Target, a bacterial DUF4258 domain-containing protein: MPHFFEEMANDNLAFSDIEMAIANGRIRRKFTRDPRGIRYEVVGRSTDGREIGIICRIKSTGKLLLITTYALEELR

Starting nanobody (VHH): EVQLVESGGGLVQAGGSLRLSCAASGFTSSTNLMTWYRQAPGKEREWVAAIKSSGRAHYADSVKGRFTISRDNSKNTVYLQMNSLKPEDTAVYYCNVRWIDGDYYLNSYWGQGTQVTVSS

Modelled complex:
């Protein structure tokens, strides 16, 4: 699935930005009504200081499947 | 199996220094992020510093200028040099490694922790 990669490219994010944001971040939301299983939104800061969101799912193996990502922007 | 073993903790006077080590073994990607965390009694675990395989380092504001993270990729080991220690730095320090697979899975593994106690 190239979707996660396309979303990274849309906001000029590298794998290291995702890893950093997960390392310093926190779970902001938990989506329990998805029939594909529970999803989590992790919010953290990338290496350039931007706040980013990452949607992921915990697999039965214990690994996180990375579903999508985006930069968080202030409305004002 | 991936294993991380922290060492180098101990008791030190305020203003002193310690050097922590974290030796990684097992199945670990050549491109990864190694991270130090700490947790004081009654507080949430706190991110301290991270270093990429490239050697680029990043720090929490509370330790910037006092702590230095480094790594030796040939030994798969990360270090945390802690200078100008304060009682507020008292915590169990944990090492973590993360990497993303080509199938967009995140791998994450933790060490057991090493105690650092800074007395005034």
């Amino acid at each position: 699935m190239p979707h996660f990669f396309e979303e990274m490219a849309n906001d000029n994010l590298a794998f290291s930005d995702i890893e950093m944001a997960i390392a310093n971040g926190r779970i902001r939301r938990k989506f329990t009504r998805d029939p594909r299983g529970i999803r989590y939104e992790v919010v953290g800061r990338s290496t350039d200081g931007r706040e980013i969101g990452i949607i992921c799912r915990i697999k039965s193996t214990g690994k996180l499947l990375l579903i999508t990502t985006y930069a968080l922007e202030e409305l004002r | 199996e991936v294993q991380l073993v922290e060492s180098g903790g101990g008791l030190v006077q305020a203003g002193g220094s310690l050097r922590l080590s974290c030796a990684a073994s097992g199945f670990t990607s050549s491109t990864n992020l190694m991270t130090w965390y700490r947790q004081a009694p009654g507080k949430e675990r706190e991110w301290v510093a991270a270093i990429k395989s490239s050697g680029r380092a990043h720090y929490a504001d509370s330790v910037k200028g006092r702590f230095t993270i480094s790594r030796d990729n040939s030994k798969n080991t990360v270090y945390l040099q802690m200078n100008s220690l304060k009682p507020e730095d008292t915590a169990v320090y944990y090492c973590n490694v993360r990497w993303i697979d080509g199938d967009y899975y995140l791998n994450s593994y933790w060490g057991q922790g090493t105690q650092v106690t800074v007395s005034s």

The site combines a helical surface, including target F15, E19, M20 and A23, with a strand running through target K63 to L66. The binder's CDR3 loop pairs with that strand and reaches across to the helices, while CDR1, CDR2 and framework residues Y37 and W47 gather around target M20 and A23. Numbering is sequential along each chain, not by an antibody scheme.

All structures here are computed, and every effect on binding is a prediction drawn from them, not a measurement. Each step mutates the parent, the best design up to that point.

## Step 1: A50V/I100S

Introduced into the binder, A50V/I100S severely compromises predicted affinity. In the parent, CDR2 A50 rests against target M20. CDR3 I100 nestles among target F15, I18, E19 and L66, and its backbone hydrogen-bonds to E19. The variant cannot be placed reliably. Serine may leave that largely hydrophobic patch unfilled, or valine may crowd M20. The parent stays.

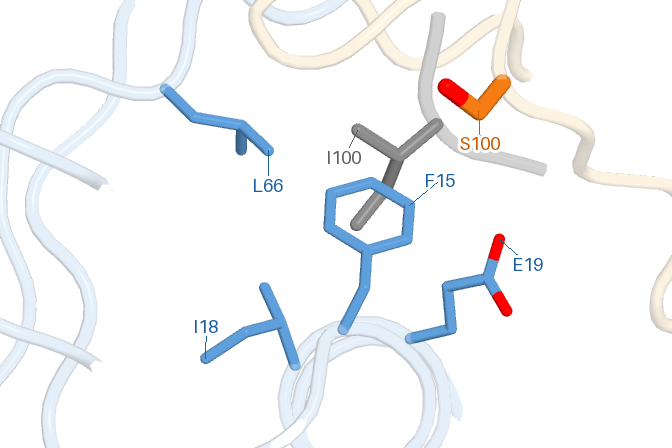
I100S near target F15, I18, E19 and L66, with the old side chain gray, the new one orange and target residues blue. Only one of the repeated predictions is pictured each time, with dashes for its possible hydrogen bonds; the discussion ignores those that don't recur across predictions.

## Step 2: H58Y/R98L

With H58Y/R98L in place, the binder is predicted to bind better. CDR2 Y58 meets target M20 and T47 as histidine did, perhaps covering them more fully with its larger ring. In CDR3, R98 lay against target I22 and A23, whereas L98 touches E19 and A23. Their separate contributions are unknown. Both mutations carry forward into the new parent.

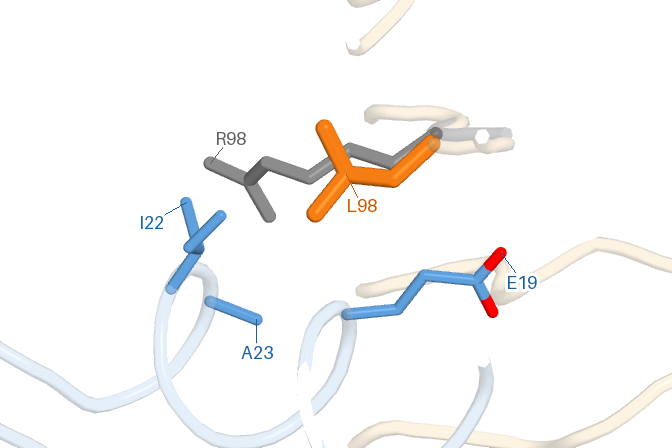
R98L beside target E19, I22 and A23.

## Step 3: I100R/Y104I

I100R/Y104I is likely detrimental to binding, according to the model. R100 touches target F5 and F15 but gives up I18, E19 and L66, along with the backbone hydrogen bond. CDR3 Y104 lay against target P2, F4, F5 and F15. I104 touches P2 and L65 and keeps the backbone pairing with L66. A salt bridge gained between binder D101 and target K63 apparently cannot offset the lost hydrophobic contact. Neither mutation is kept.

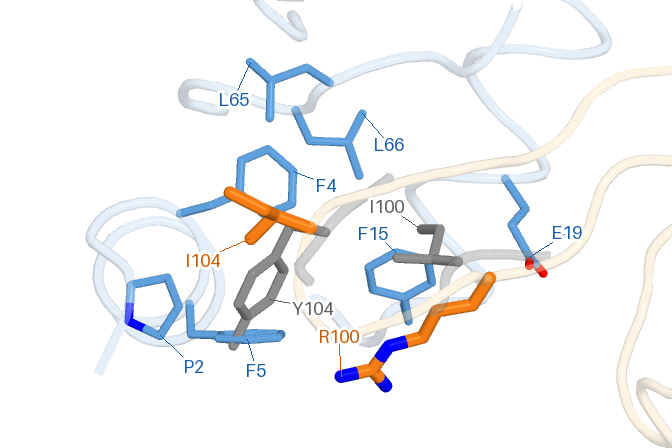
Y104I and I100R among target P2, F4, F5, F15, E19, L65 and L66.

## Step 4: L98F/I100K

Relative to the parent, L98F/I100K makes a far poorer predicted binder. F98 keeps target A23 and trades E19 for I22. K100 retains only F15 and loses the backbone hydrogen bond to E19, while binder Y104 slips off target F4 and F15. The D101–K63 salt bridge appears again. As in step 3, a charged residue at 100 seems ill-suited to this patch, though F98 may share the blame. The parent stands.

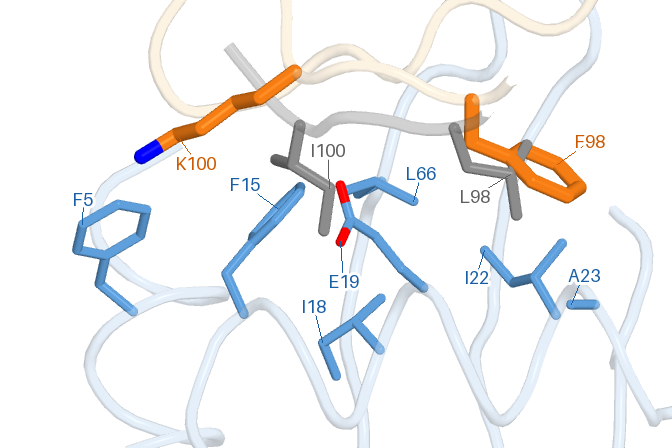
I100K and L98F with target F5, F15, I18, E19, I22, A23 and L66.

## Step 5: Y58G/N107G

The change is Y58G/N107G, and the modelled hold on the target becomes much looser. Glycine removes both the ring that covers target M20 and T47 and the CDR3 amide that hydrogen-bonds to target K63. It may also make the backbone more flexible. No dependable bound arrangement emerges, so these explanations are tentative. The pair is dropped.

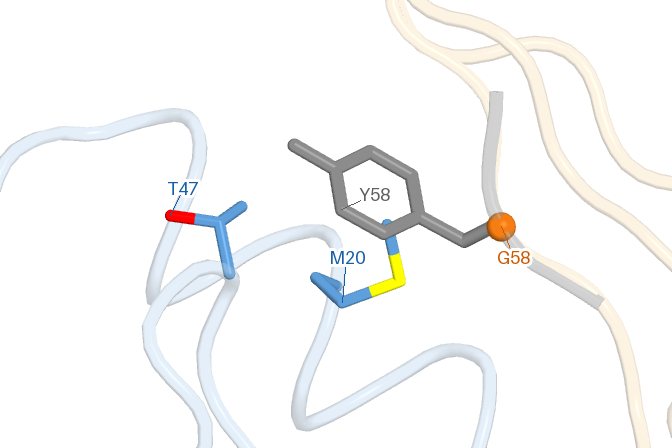
Y58G near target M20 and T47, with the variant overlaid on the parent's pose.

## Step 6: T35I/Y104S

Introducing T35I/Y104S leaves predicted affinity about the same. CDR1 I35 firms up a marginal contact with target A23, although binder W47 and L98 lose theirs. S104 gives up target F15 but still touches P2, F4 and F5, keeps the backbone pairing with L66 and adds a hydrogen bond to that backbone. Binder I100 loses its hydrogen bond to E19. Either the ring at 104 is dispensable or gains and losses cancel. The parent is retained.

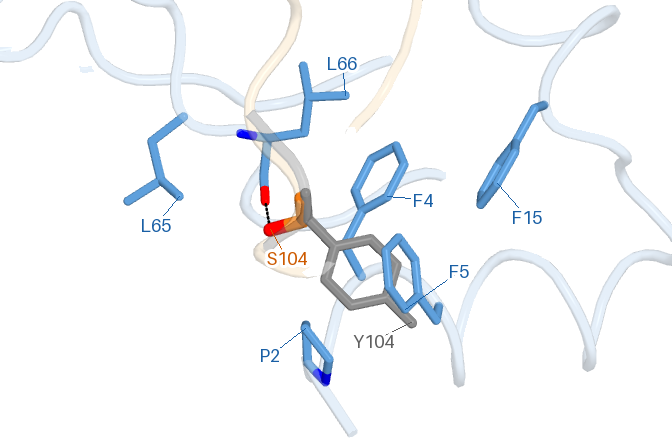
Y104S among target P2, F4, F5, F15, L65 and L66.

## Step 7: L33V/I100F

With L33V/I100F in place, the binder is expected to bind far worse, and its position on the target becomes uncertain. CDR1 L33 lies across target E19 and M20, which the shorter valine may struggle to reach. Phenylalanine keeps position 100 hydrophobic, but its rigid ring may not fit between target F15, I18 and L66. Shape could therefore matter as well as hydrophobicity. Neither mutation advances.

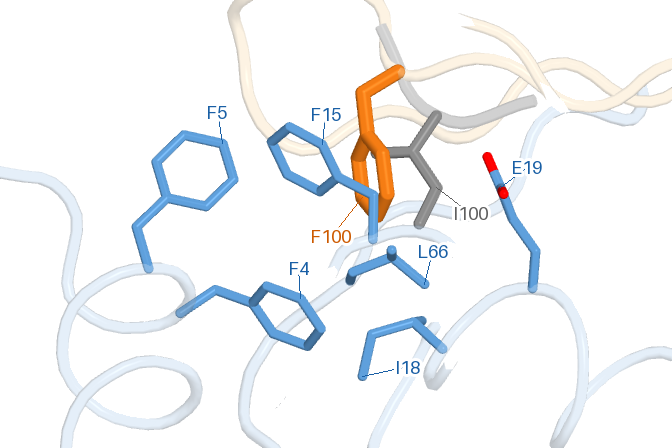
I100F near target F4, F5, F15, I18, E19 and L66.

## Step 8: K52N/W99R

K52N/W99R is predicted to be detrimental relative to the parent. CDR2 K52 rests against target S16, while N52 makes no lasting contact. CDR3 position 99 only grazes target E19, whether tryptophan or arginine, and binder L106 gains contact with target L66. These small shifts do not clearly explain the decline. The parent is unchanged.

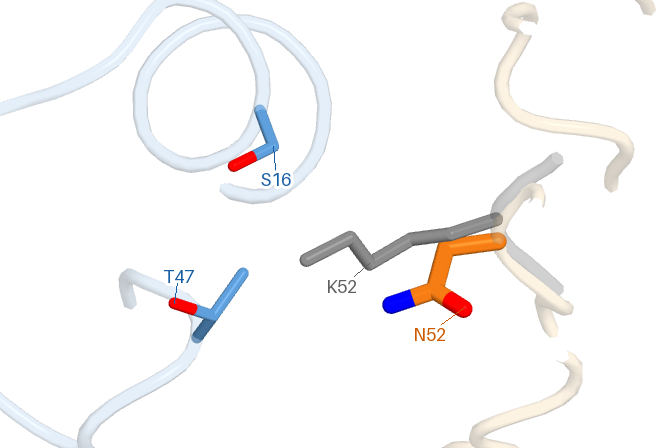
K52N beside target S16 and T47.

## Step 9: K52E/L98R

Relative to the parent, K52E/L98R makes a better predicted binder. E52 only brushes target S16 and T47, so a close S16 contact appears unnecessary. The restored R98 returns to target I22 and A23, where its long aliphatic stem can lie along the helix, and binder L106 picks up target L66. The contacts give no clear reason to favor glutamate, and neither mutation is tested alone. Both carry forward, making the new parent K52E/H58Y relative to the start.

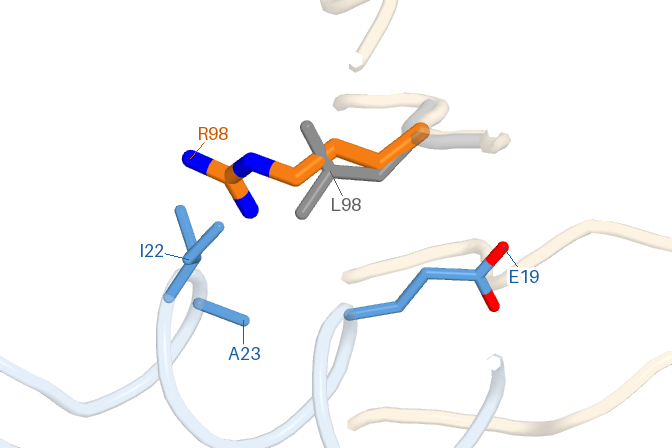
L98R beside target E19, I22 and A23.

## Step 10: Y104K/L106Y

The change is Y104K/L106Y, and the predicted hold is far looser, with no trustworthy placement. In the parent, these CDR3 residues pair backbone to backbone with target L66 and L64, respectively, and L106 tucks against I22, L64 and L66. Tyrosine may be too bulky there, while lysine brings a charge toward the target's phenylalanines. Either could disturb the strand pairing. The parent stays.

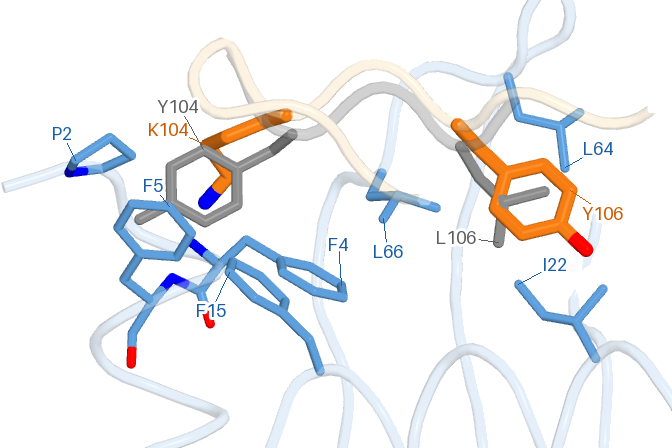
L106Y and Y104K among target P2, F4, F5, F15, I22, L64 and L66.

## Step 11: A50L/R98T

Introduced into the binder, A50L/R98T sharply reduces predicted affinity, and the complex cannot be modelled with confidence. Threonine lacks the reach of R98 toward target I22 and A23. Leucine enlarges the small side chain facing target M20, as valine did in step 1. Both results are consistent with limited room at 50, though each involves a second mutation. The pair is discarded.

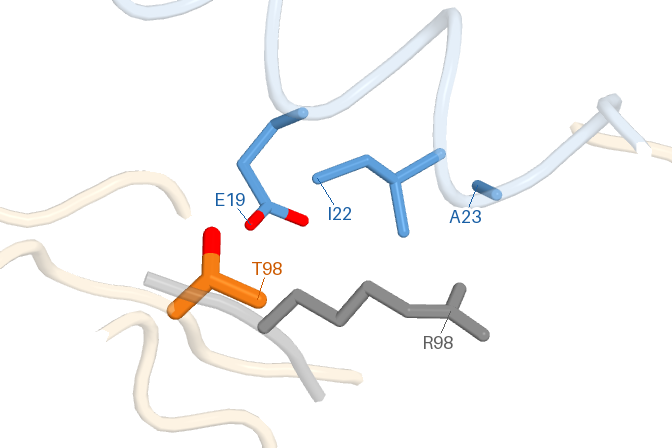
R98T near target E19, I22 and A23.

## Step 12: Y105W/L106R

With Y105W/L106R in place, the binder is predicted to bind much worse. CDR3 Y105 lies along target K59, K63 and L65, where tryptophan would need more room. Arginine at 106 brings a charge to the hydrophobic surface of target I22, L64 and L66. The variant has no well-defined binding geometry, but as in step 10, replacing L106 is a plausible cause. The parent is kept.

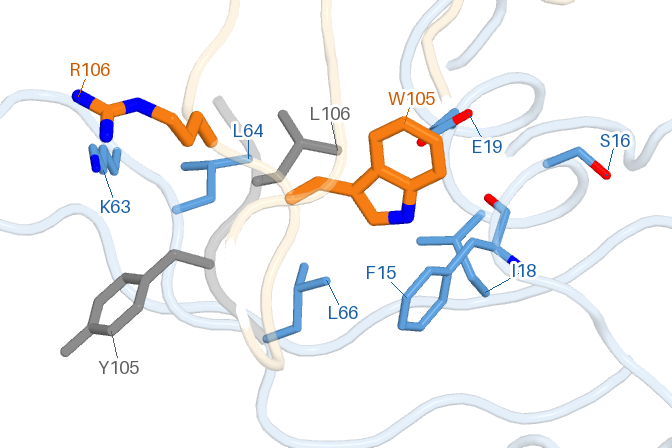
Y105W and L106R near target F15, S16, I18, E19, K63, L64 and L66, with the variant overlaid on the parent's pose.

## Step 13: N32D/T35P

N32D/T35P is expected to be strongly detrimental to binding. CDR1 N32 only skims target E19, whereas D32 sits against it, probably causing repulsion between the negative charges. P35 remains marginal at target A23, but proline may distort the binder's backbone. Binder R98 also loses target I22, and L106 loses L66. Neither mutation carries forward.

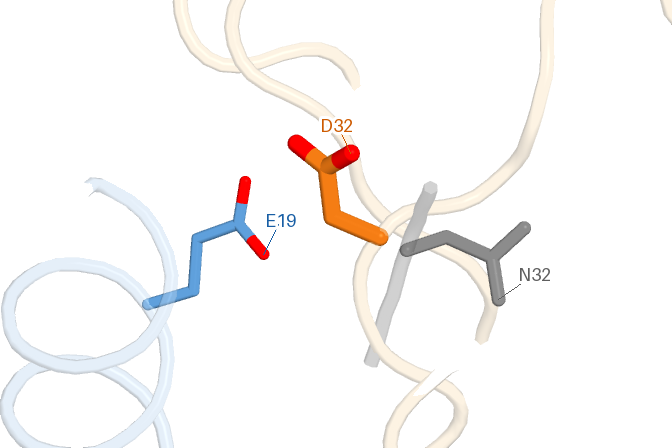
N32D beside target E19.

## Step 14: R56Y/R98N

Relative to the parent, R56Y/R98N makes a much poorer predicted binder. CDR2 R56 has only a faint contact with target T47, and Y56 has no persistent one. The short, polar N98 loses target I22 and merely grazes E19 and A23, while binder L106 loses target L66. Position 98 shows the larger contact change and seems the likelier cause. The parent stands.

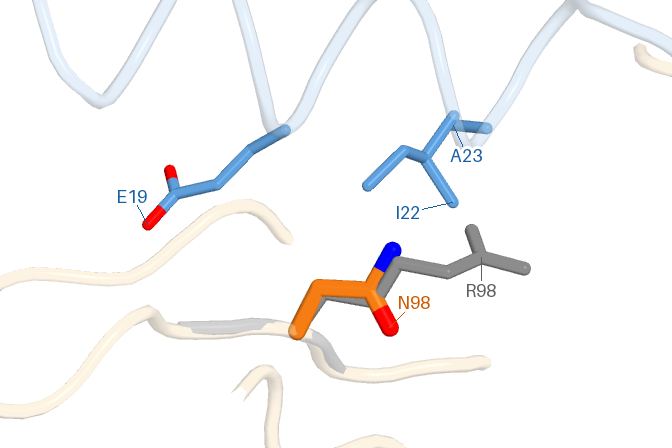
R98N beside target E19, I22 and A23.

## Step 15: L33N/D101L

The change is L33N/D101L, and the computed hold becomes far looser, leaving the binder's placement unresolved. Asparagine puts a polar amide where L33 covers target E19 and M20. CDR3 D101 is only peripheral to target F15 and K63 in this parent, but leucine removes the option of a salt bridge and might alter the loop. The pair is dropped.

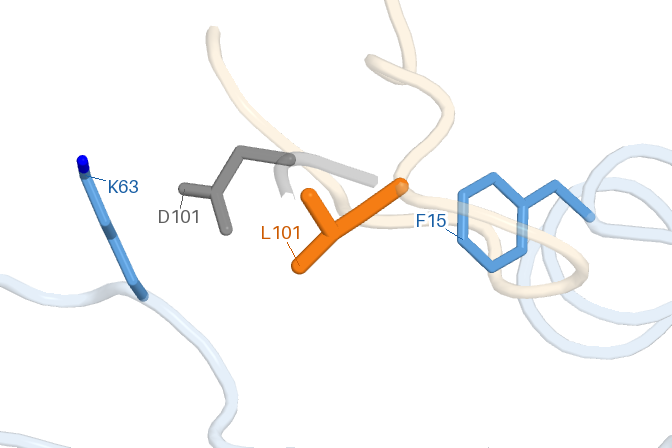
D101L near target F15 and K63, with the variant overlaid on the parent's pose.

## Step 16: Y104V/Y105T

Introducing Y104V/Y105T roughly conserves predicted affinity. V104 loses target F15 but touches P2, F4, F5 and L66 and preserves the backbone pairing. T105 gives up target L65, stays against K63 and hydrogen-bonds to K59. Binder E52 also settles against target S16. Valine and threonine both suit extended strands, which may help explain why the rings can go. The parent is retained.

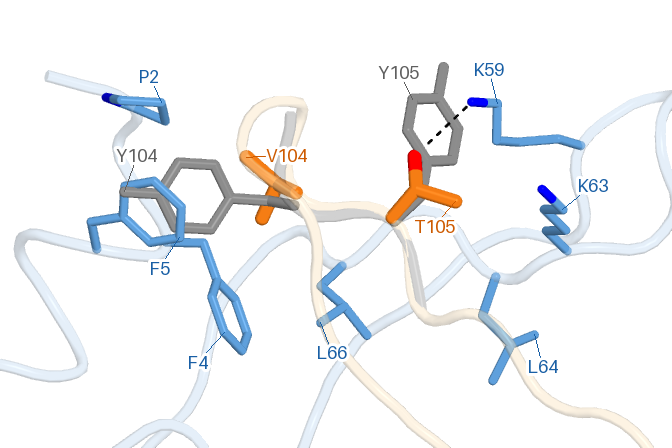
Y104V and Y105T among target P2, F4, F5, K59, K63, L64 and L66.

## The best design

The best design is the step 9 parent, which differs from the start by K52E/H58Y. It is predicted to bind far better than the starting nanobody, with a confidently modelled interface.

Final sequence: EVQLVESGGGLVQAGGSLRLSCAASGFTSSTNLMTWYRQAPGKEREWVAAIESSGRAYYADSVKGRFTISRDNSKNTVYLQMNSLKPEDTAVYYCNVRWIDGDYYLNSYWGQGTQVTVSS

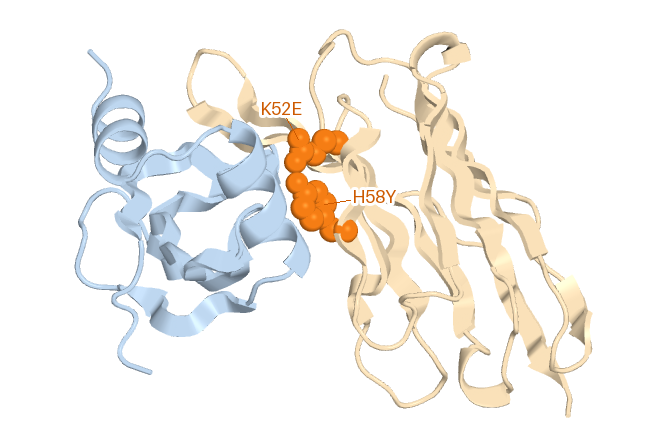
The final complex, with the target pale blue, the binder pale orange and side chains that differ from the start as orange spheres.

## What this target wants

The predictions favor a CDR3 that pairs with the target strand through the backbones of binder 104 and 106, with aliphatic side chains covering the adjacent hydrophobic surface. That means I100 against target F15, I18 and L66, and L106 against I22, L64 and L66. Every variant replacing either fares worse, although mutations always come in pairs, so individual roles are inferred.

Around target M20 and A23, the models favor binder L33, a small A50 and an aromatic Y58, alongside the unvaried framework residues Y37 and W47. Arginine and leucine at 98 both appear in improved designs. Glutamate at 52 accompanies Y58 in the best design, though its role is unclear. Along the strand, N107 supplies a hydrogen bond to target K63, and smaller uncharged residues can stand in at 104 and 105 without evident gain.

The predictions argue against charged or bulky replacements at binder 100 and 106, serine at 100, larger residues at 50, shorter ones at 33 and short polar ones at 98. They also disfavor glycines at 58 and 107 together, and an acid at 32, beside target E19, combined with proline at 35.